Biochemist: The target is a DUF2195 family protein from Massilia, or possibly one domain of it: MMVIRSKLIQSAVLAVLGGGAAVSSAHAGEVTFQNSLRACVTITDVKISTQANLVLASTNIQMRKSIAECRCLSAVANYTSSVDAGGVRDVLQSGSIVLLSGGAKTFVLASDPTSVANKRVQVTLSCAGPL

The starting nanobody, numbered sequentially along its chain: QVKLQQSGGGLVQPGGSLRLSCAASESITSSINEGWYRQAPGNQRELVATILPDGGALYADSVKGRFTISRDNAKNTVYLQMNNLEPGDTAVYYCNLLRLLEVGLIERYWGQGTQVTVSS

Modelled complex:
């Protein structure tokens, strides 16, 4: 008897019922956001999925105020996706998003679903460094 | 290539006001920030103010409450309104613009500089 505990697997099964549901049992553990810009933006409606071997976090961003008020020097924010691998933080993905308006924003968490399988994924969001 | 043309500097007494202008030769709607920096003799260039396309602004602590950055997209111009000027505000002021081009290429542009002198 197999127990599947990943929201990612449940979401993938619900979203794709059209034949070829030979989905491997890869699944992410809990995904948490460490939002250093939380005074300026709110991240809601987080949904994890896998498409073309990319692990994605689809989100909704609400702009409370400009990220300049969070000491960002540009409208670009950086994020990293990481897991704890034996006491060492292993960065899986780094990327950038433009935070000028709210709405749907997608974060790429990993390019290999097995890298997040049964692991807690931490996503950090912060100002882009000096440009 | 964007060119930034500055104007509005000069000599002013303490407590006075100046408005600096920085006109871009092309649209600034694709910018990811505009800013003002200043450099006094013997010092490093330091940030004075920056403004994002959404109108959000960030100021150096030394100028908060006295300086205001703004932009006019129709004129492709960024302004620095400087009130209650102090001798410590004496410097060459430079405007700066960053553009994020397709594929993440960033281009940085500087104005030619304008002298601001605050003396009694």
């Amino acid at each position: 008897m197999m127990v599947i505990r990943s929201k990612l697997i449940q979401s993938a099964v619900l979203a794709v019922l059209g034949g070829g549901a030979a989905v491997s049992s890869a699944h992410a553990g809990e995904v948490t956001f460490q939002n250093s810009l939380r005074a300026c933006v709110t991240i809601t409606d987080v949904k994890i999925s896998t498409q073309a071997n990319l692990v994605l976090a689809s989100t909704n961003i609400q702009m409370r105020k400009s990220i300049a008020e969070c000491r960002c020097l540009s409208a670009v924010a950086n994020y990293t996706s990481s897991v704890d691998a034996g006491g060492v933080r292993d960065v899986l993905q780094s990327g950038s998003i433009v935070l000028l308006s709210g709405g749907a924003k997608t974060f790429v968490l990993a390019s290999d679903p097995t890298s997040v399988a049964n692991k807690r994924v931490q996503v950090t969001l912060s100002c882009a460094g000096p440009l | 290539q964007v060119k930034l043309q500055q104007s509005g500097g000069g000599l002013v007494q303490p407590g006075g006001s100046l408005r600096l202008s920085c006109a871009a030769s092309e649209s600034i709607t694709s910018s990811i920030n505009e800013g003002w920096y200043r450099q006094a003799p013997g010092n490093q260039r330091e940030l004075v103010a920056t403004i994002l396309p959404d109108g959000g602004a960030l100021y150096a602590d030394s100028v908060k409450g006295r300086f205001t950055i703004s932009r006019d997209n129709a004129k492709n111009t960024v302004y620095l309104q400087m009130n209650n000027l102090e001798p410590g505000d004496t410097a060459v002021y430079y405007c700066n613009l960053l553009r994020l081009l397709e594929v993440g290429l960033i281009e940085r542009y500087w104005g030619q500089g304008t002298q601001v002198t605050v003396s009694s």

Structural biologist: Every structure and binding outcome here is a prediction, with no measured affinity behind it.

Biochemist: The first step changes the binder's Asp54 to Gln, in CDR2. The aspartate lies against target Ser66 and hydrogen-bonds to it. What happens?

Structural biologist: The mutant is predicted to bind far worse, and it has no reliable docking position. Glutamine is longer and uncharged, so it may be unable to reproduce that bond. The starting design remains the running best.

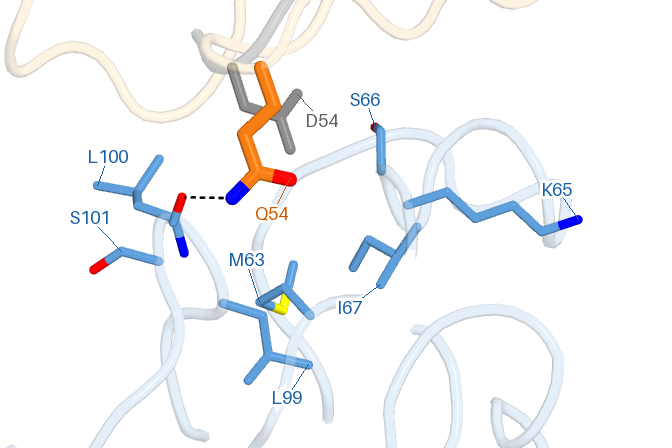
Binder Asp54 to Gln near target Ser66, Ile67 and Leu100, with the old side chain gray, the new one orange and target residues blue. Dashes in these pictures mark polar contacts in a single prediction; the text goes by what most predictions agree on, which may be fewer bonds.

Biochemist: What about Ile32 to Leu, in CDR1? The isoleucine's backbone hydrogen-bonds to the backbone of target Ala75.

Structural biologist: That comes out ahead in the prediction and becomes the running best. Leucine keeps the bond and adds packing against target Ala75, Val76 and Leu100, so its shape probably suits this nonpolar patch. Binder Thr50 also gains a hydrogen bond to the backbone of target Leu73.

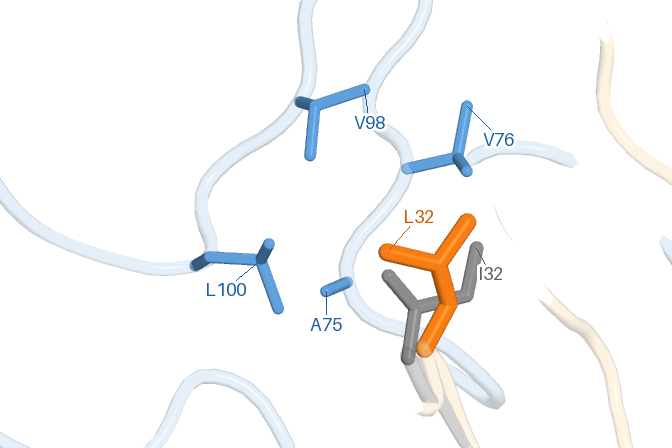
Ile32 to Leu beside target Ala75, Val76, Val98 and Leu100, with the old binder laid onto the new pose.

Biochemist: Binder Leu52, in CDR2, nestles against target Ile67, Ala68, Leu73 and Ser74. How does Leu52 to Tyr fare?

Structural biologist: It is predicted to bind worse, so leucine stays. No dependable complex emerges. The site is already closely surrounded, and an aromatic ring is probably too bulky.

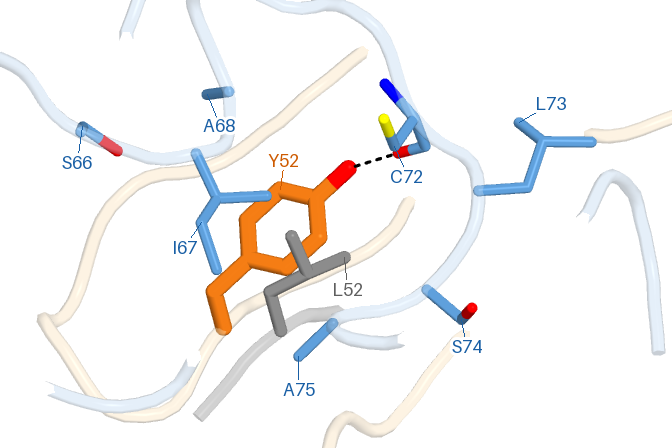
Leu52 to Tyr among target Ile67, Ala68, Leu73 and Ser74.

Biochemist: And Leu32 to Arg, replacing the residue that bonds to target Ala75 and covers the nonpolar patch?

Structural biologist: Arginine comes out behind in the prediction and is dropped. It holds no lasting contact, and the binder shifts, with Asn33 now bonding to the target's Ala75 backbone. A long, charged side chain seems ill suited to a surface of alanine, valine and leucine.

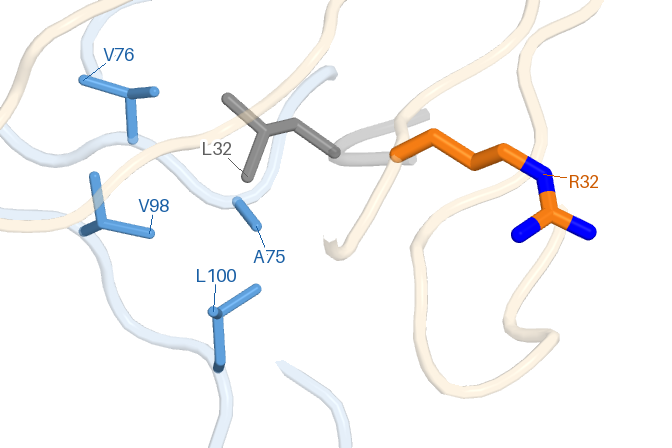
Leu32 to Arg near target Ala75, Val76, Val98 and Leu100.

Biochemist: In CDR3, Tyr109 has no stable contact with the target. What does Tyr109 to Phe do?

Structural biologist: Predicted binding is about the same, and the running best stands. Phenylalanine doesn't engage the target either, so the hydroxyl seems dispensable. The binder's own Leu100 loses contact with target Val98, at no evident cost.

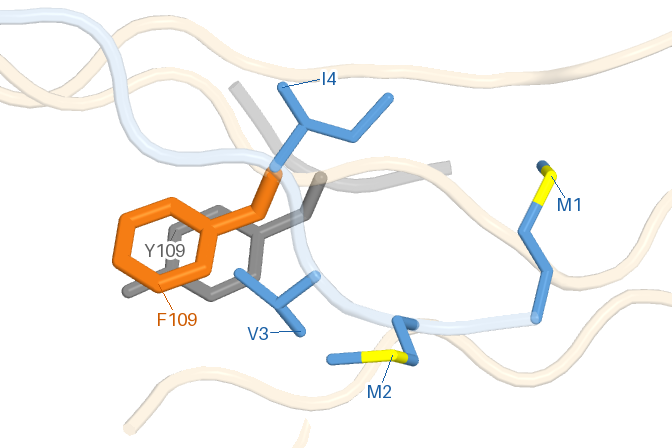
Tyr109 to Phe, shown with target Met1, Met2, Val3 and Ile4.

Biochemist: Now Pro53 to Gly, Gly56 to Pro and Leu58 to Met, all in CDR2. On the target, Pro53 rests on Ala75 and Leu100, Gly56 grazes Ser66 and Ala68, and Leu58 meets Ala68, Arg71 and Leu73.

Structural biologist: The combination falls far behind in the prediction, with no trustworthy placement, and is discarded. Moving a proline could reshape the loop, but this step cannot say which mutation is responsible.

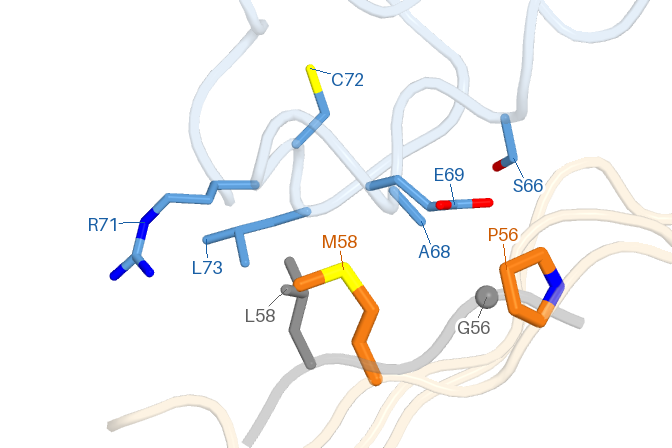
Leu58 to Met and Gly56 to Pro near target Ser66, Ala68, Arg71 and Leu73.

Biochemist: What of Gly104 to Arg, at a CDR3 position with no persistent target contact?

Structural biologist: The prediction comes out roughly level, so glycine stays. Arginine only brushes target Lys7, Leu8 and Gln10, probably too lightly to help. Binder Arg108 loses its hydrogen bond to the target's Leu131 backbone, and binder Leu100 its contact with target Val98.

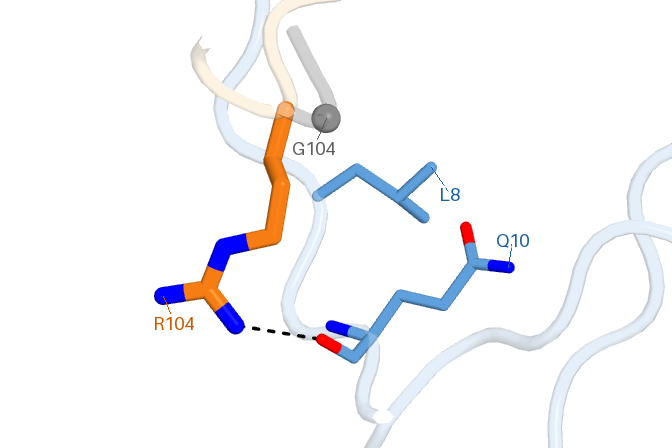
Gly104 to Arg near target Leu8 and Gln10.

Biochemist: Its neighbor Leu105 also has no hold on the target. What comes of Leu105 to Tyr?

Structural biologist: Predicted binding hardly changes, and the mutation isn't kept. The ring finds no lasting partner, which suggests that extra bulk here adds no useful surface.

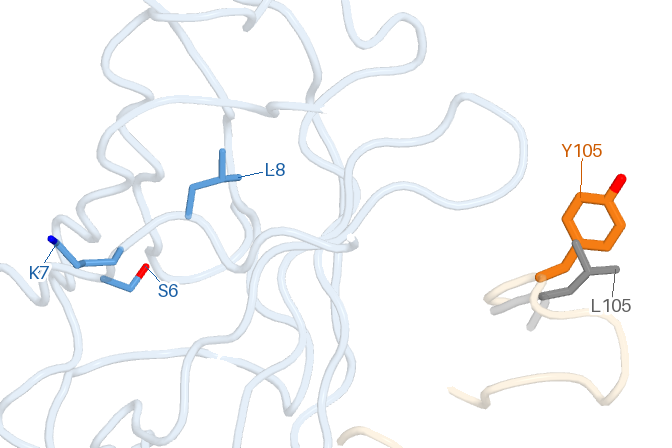
Leu105 to Tyr, shown with target Ser6, Lys7 and Leu8.

Biochemist: Take Asn33 to Glu, Leu52 to Tyr and Leu58 to Met together. Asn33, in CDR1, bonds to the target's Leu73 backbone and touches its Ser74, while both leucines pack around target Ala68 and Leu73.

Structural biologist: This design is predicted to bind far worse, has no convincing docked arrangement and is set aside. Tyr52 is a suspect, since it falls behind alone, but the parts played by the other two can't be separated here.

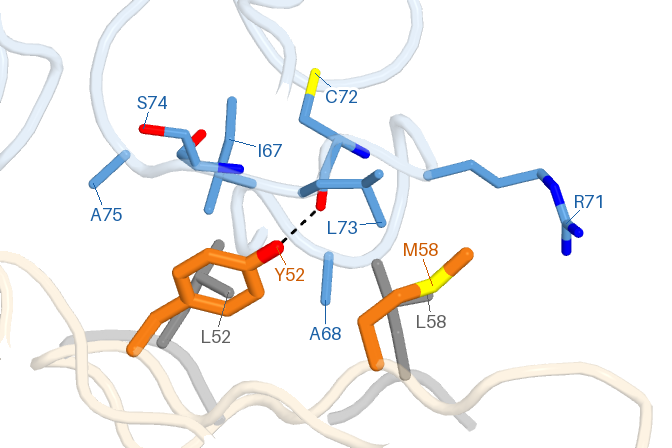
Leu52 to Tyr and Leu58 to Met near target Ile67, Ala68, Arg71, Leu73 and Ser74.

Biochemist: What if the noncontacting side chain at 105 shrinks, with Leu105 to Ala?

Structural biologist: The two are about even in the prediction, and leucine stays. Alanine makes no stable contact either. With both larger and smaller replacements tolerated, this position probably lies outside the working interface.

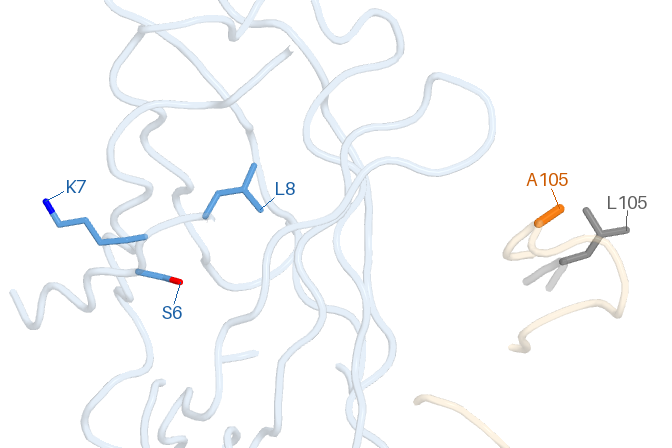
Leu105 to Ala, shown with target Ser6, Lys7 and Leu8.

Biochemist: How about Leu58 to Phe, where the leucine spans target Ala68, Arg71 and Leu73?

Structural biologist: Phenylalanine is predicted to bind worse and isn't adopted. Of those partners it keeps only Leu73, and binder Thr50 loses both its hydrogen bond and its packing with that residue. The rigid ring may fit poorly enough to disturb its neighbors.

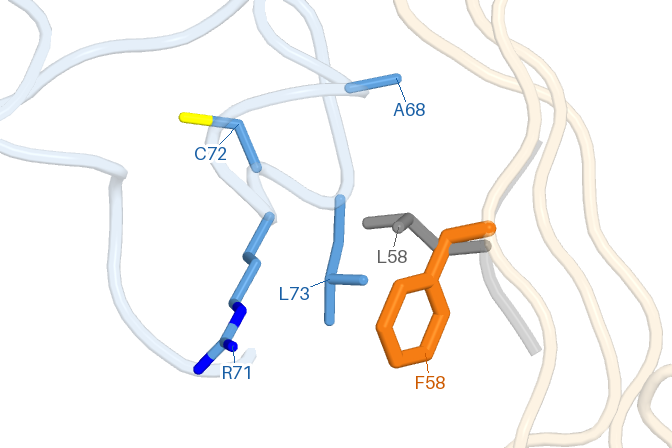
Leu58 to Phe beside target Ala68, Arg71, Cys72 and Leu73.

Biochemist: And Tyr109 to Ile, again where the tyrosine has no steady partner on the target?

Structural biologist: There is essentially no predicted difference, so the running best still carries only Ile32 to Leu. Isoleucine stays unengaged too, and the ring appears as unnecessary for the interface as the hydroxyl.

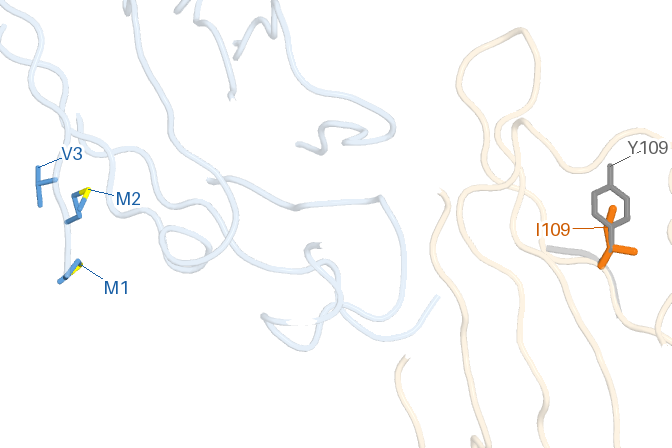
Tyr109 to Ile, shown with target Met1, Met2 and Val3.

Biochemist: Next come Leu32 to Val, Leu58 to Val and Arg108 to Lys. Leu32 covers target Ala75, Val76 and Leu100, and Leu58 meets target Ala68, Arg71 and Leu73. Arg108, in CDR3, leans on target Leu131 and bonds to its backbone.

Structural biologist: Together they come out ahead in the prediction, and all three enter the running best. Val32 keeps the backbone bond to target Ala75 but packs only against Val76. Val58 and Lys108 preserve their predecessors' contacts. Those contacts don't explain the gain, and no single mutation can take the credit.

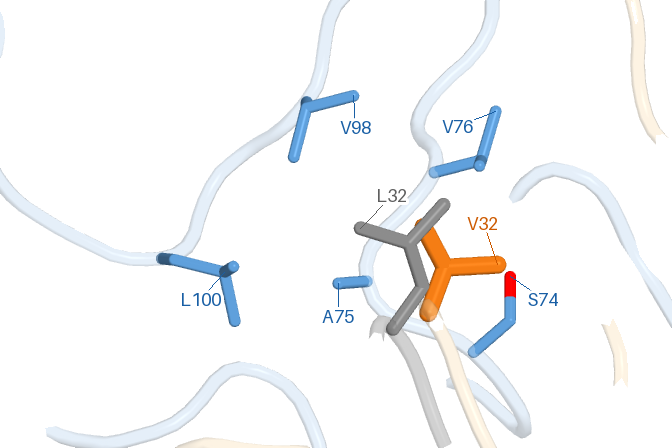
Leu32 to Val beside target Ala75, Val76, Val98 and Leu100.

Biochemist: What does Asn33 to Glu do by itself? The asparagine still bonds to the target's Leu73 backbone and touches its Ser74.

Structural biologist: Glutamate is predicted to bind better and is carried forward. It gives up the hydrogen bond but packs against both target residues, while binder Leu47 loses contact with target Leu73. Its longer side chain may lie better along this loop, though the contacts alone don't settle that. The earlier combination containing it was a poor guide to its effect here.

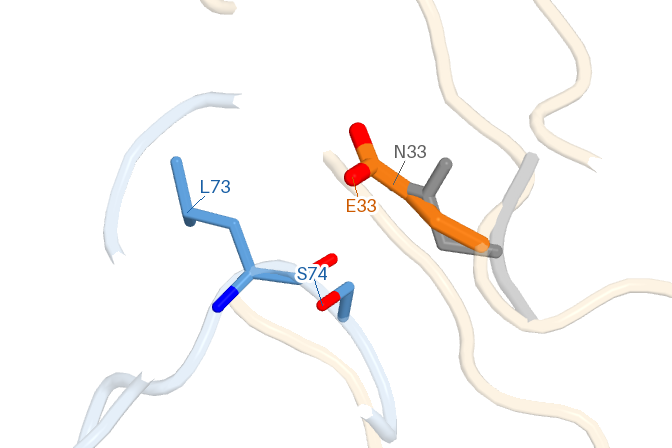
Asn33 to Glu beside target Leu73 and Ser74.

Biochemist: And Gly56 to Pro alone, where the glycine just skims target Ser66 and Ala68?

Structural biologist: It comes out far behind in the prediction, with no credible binding position, so glycine stays. Glycine allows backbone angles that proline forbids, and the CDR2 turn may need them. That could also account for the loss when all three CDR2 mutations came together.

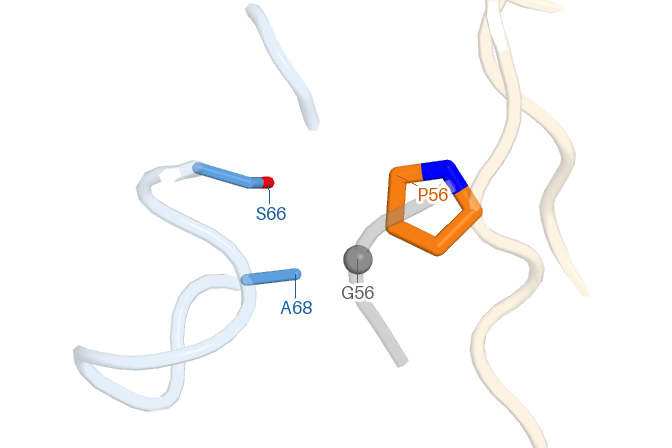
Gly56 to Pro near target Ser66 and Ala68.

Biochemist: Then Pro53 to Gly alone? At this point the proline packs against target Leu100.

Structural biologist: The glycine version is predicted to bind better and becomes the running best. Gly53 scarcely reaches target Leu100, but the binder resettles. Its Val32 leaves target Val76 for Val98 and loses the bond to Ala75. Its Glu33 releases target Leu73 and hydrogen-bonds to Ser74 and the Ala75 backbone. Removing the proline ring plausibly gives the loops room or freedom to adopt this fit.

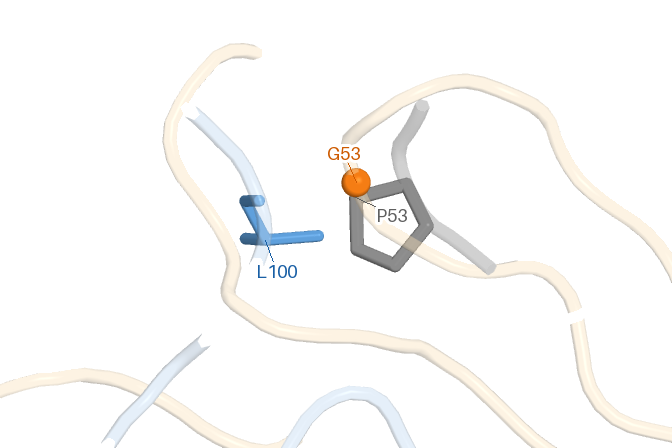
Pro53 to Gly beside target Leu100.

Biochemist: Consider Ser31 to Ile, Glu33 to Asn and Gly53 to Ala. Ser31, in CDR1, and Gly53 both lightly brush target Leu100, and Glu33 has those bonds to target Ser74 and Ala75.

Structural biologist: That set comes out behind in the prediction and isn't kept. Ile31 still only grazes target Leu100, while Ala53 packs against it. Asn33 retains the bond to target Ala75 but not the one to Ser74. Binder Leu47 and Ile106 also lose hold of target Pro130 and Val76, respectively. Those losses may outweigh the added packing, but the blame can't be assigned to one mutation.

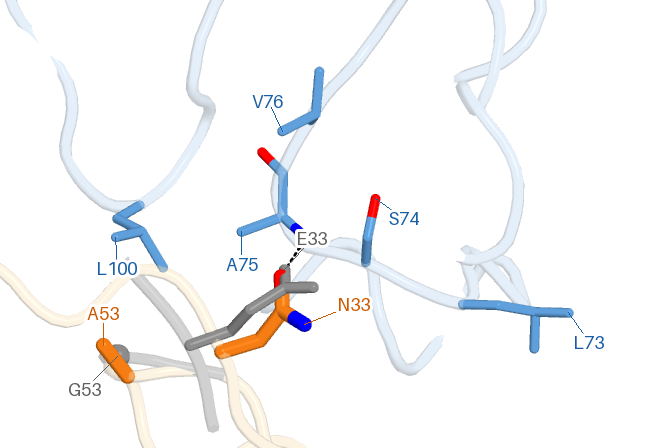
Glu33 to Asn and Gly53 to Ala near target Leu73, Ser74, Ala75, Val76 and Leu100.

Biochemist: Which design is best overall?

Structural biologist: The one with Ile32 to Val, Asn33 to Glu, Pro53 to Gly, Leu58 to Val and Arg108 to Lys. It is predicted to bind far better than the start, with a confidently modelled interface.

Its sequence: QVKLQQSGGGLVQPGGSLRLSCAASESITSSVEEGWYRQAPGNQRELVATILGDGGAVYADSVKGRFTISRDNAKNTVYLQMNNLEPGDTAVYYCNLLRLLEVGLIEKYWGQGTQVTVSS

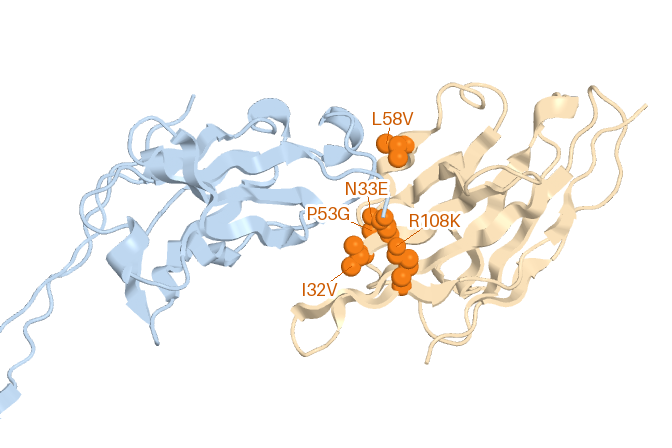
The whole final complex, with the target pale blue, the binder pale orange and side chains that differ from the start as orange spheres.

Biochemist: So what does this target want from a binder?

Structural biologist: The predictions favor modestly sized aliphatic side chains on its nonpolar surfaces. Binder Val32 covers target Val98 and Leu100, while binder Leu52 and Val58 flank target Ala68 and the stretch from Leu73 to Ala75. Binder Leu47, Leu98 and Ile106 add packing on target Pro130, Leu131 and Val76, respectively, though they are never varied.

Hydrogen bonds surround that packing. The favored binder has Asp54 for target Ser66, and Glu33 for target Ser74 and the Ala75 backbone. Its Thr50 bonds to the target's Leu73 backbone, and its Tyr37 and Lys108 to the Leu131 backbone. Glycine is favored at binder positions 53 and 56, probably for the shape it allows CDR2.

The substitutions tried at binder positions 104, 105 and 109 make little predicted difference. The ones to avoid, by these predictions, are arginine at 32, aromatic rings at 52 or 58, glutamine at 54 and proline at 56.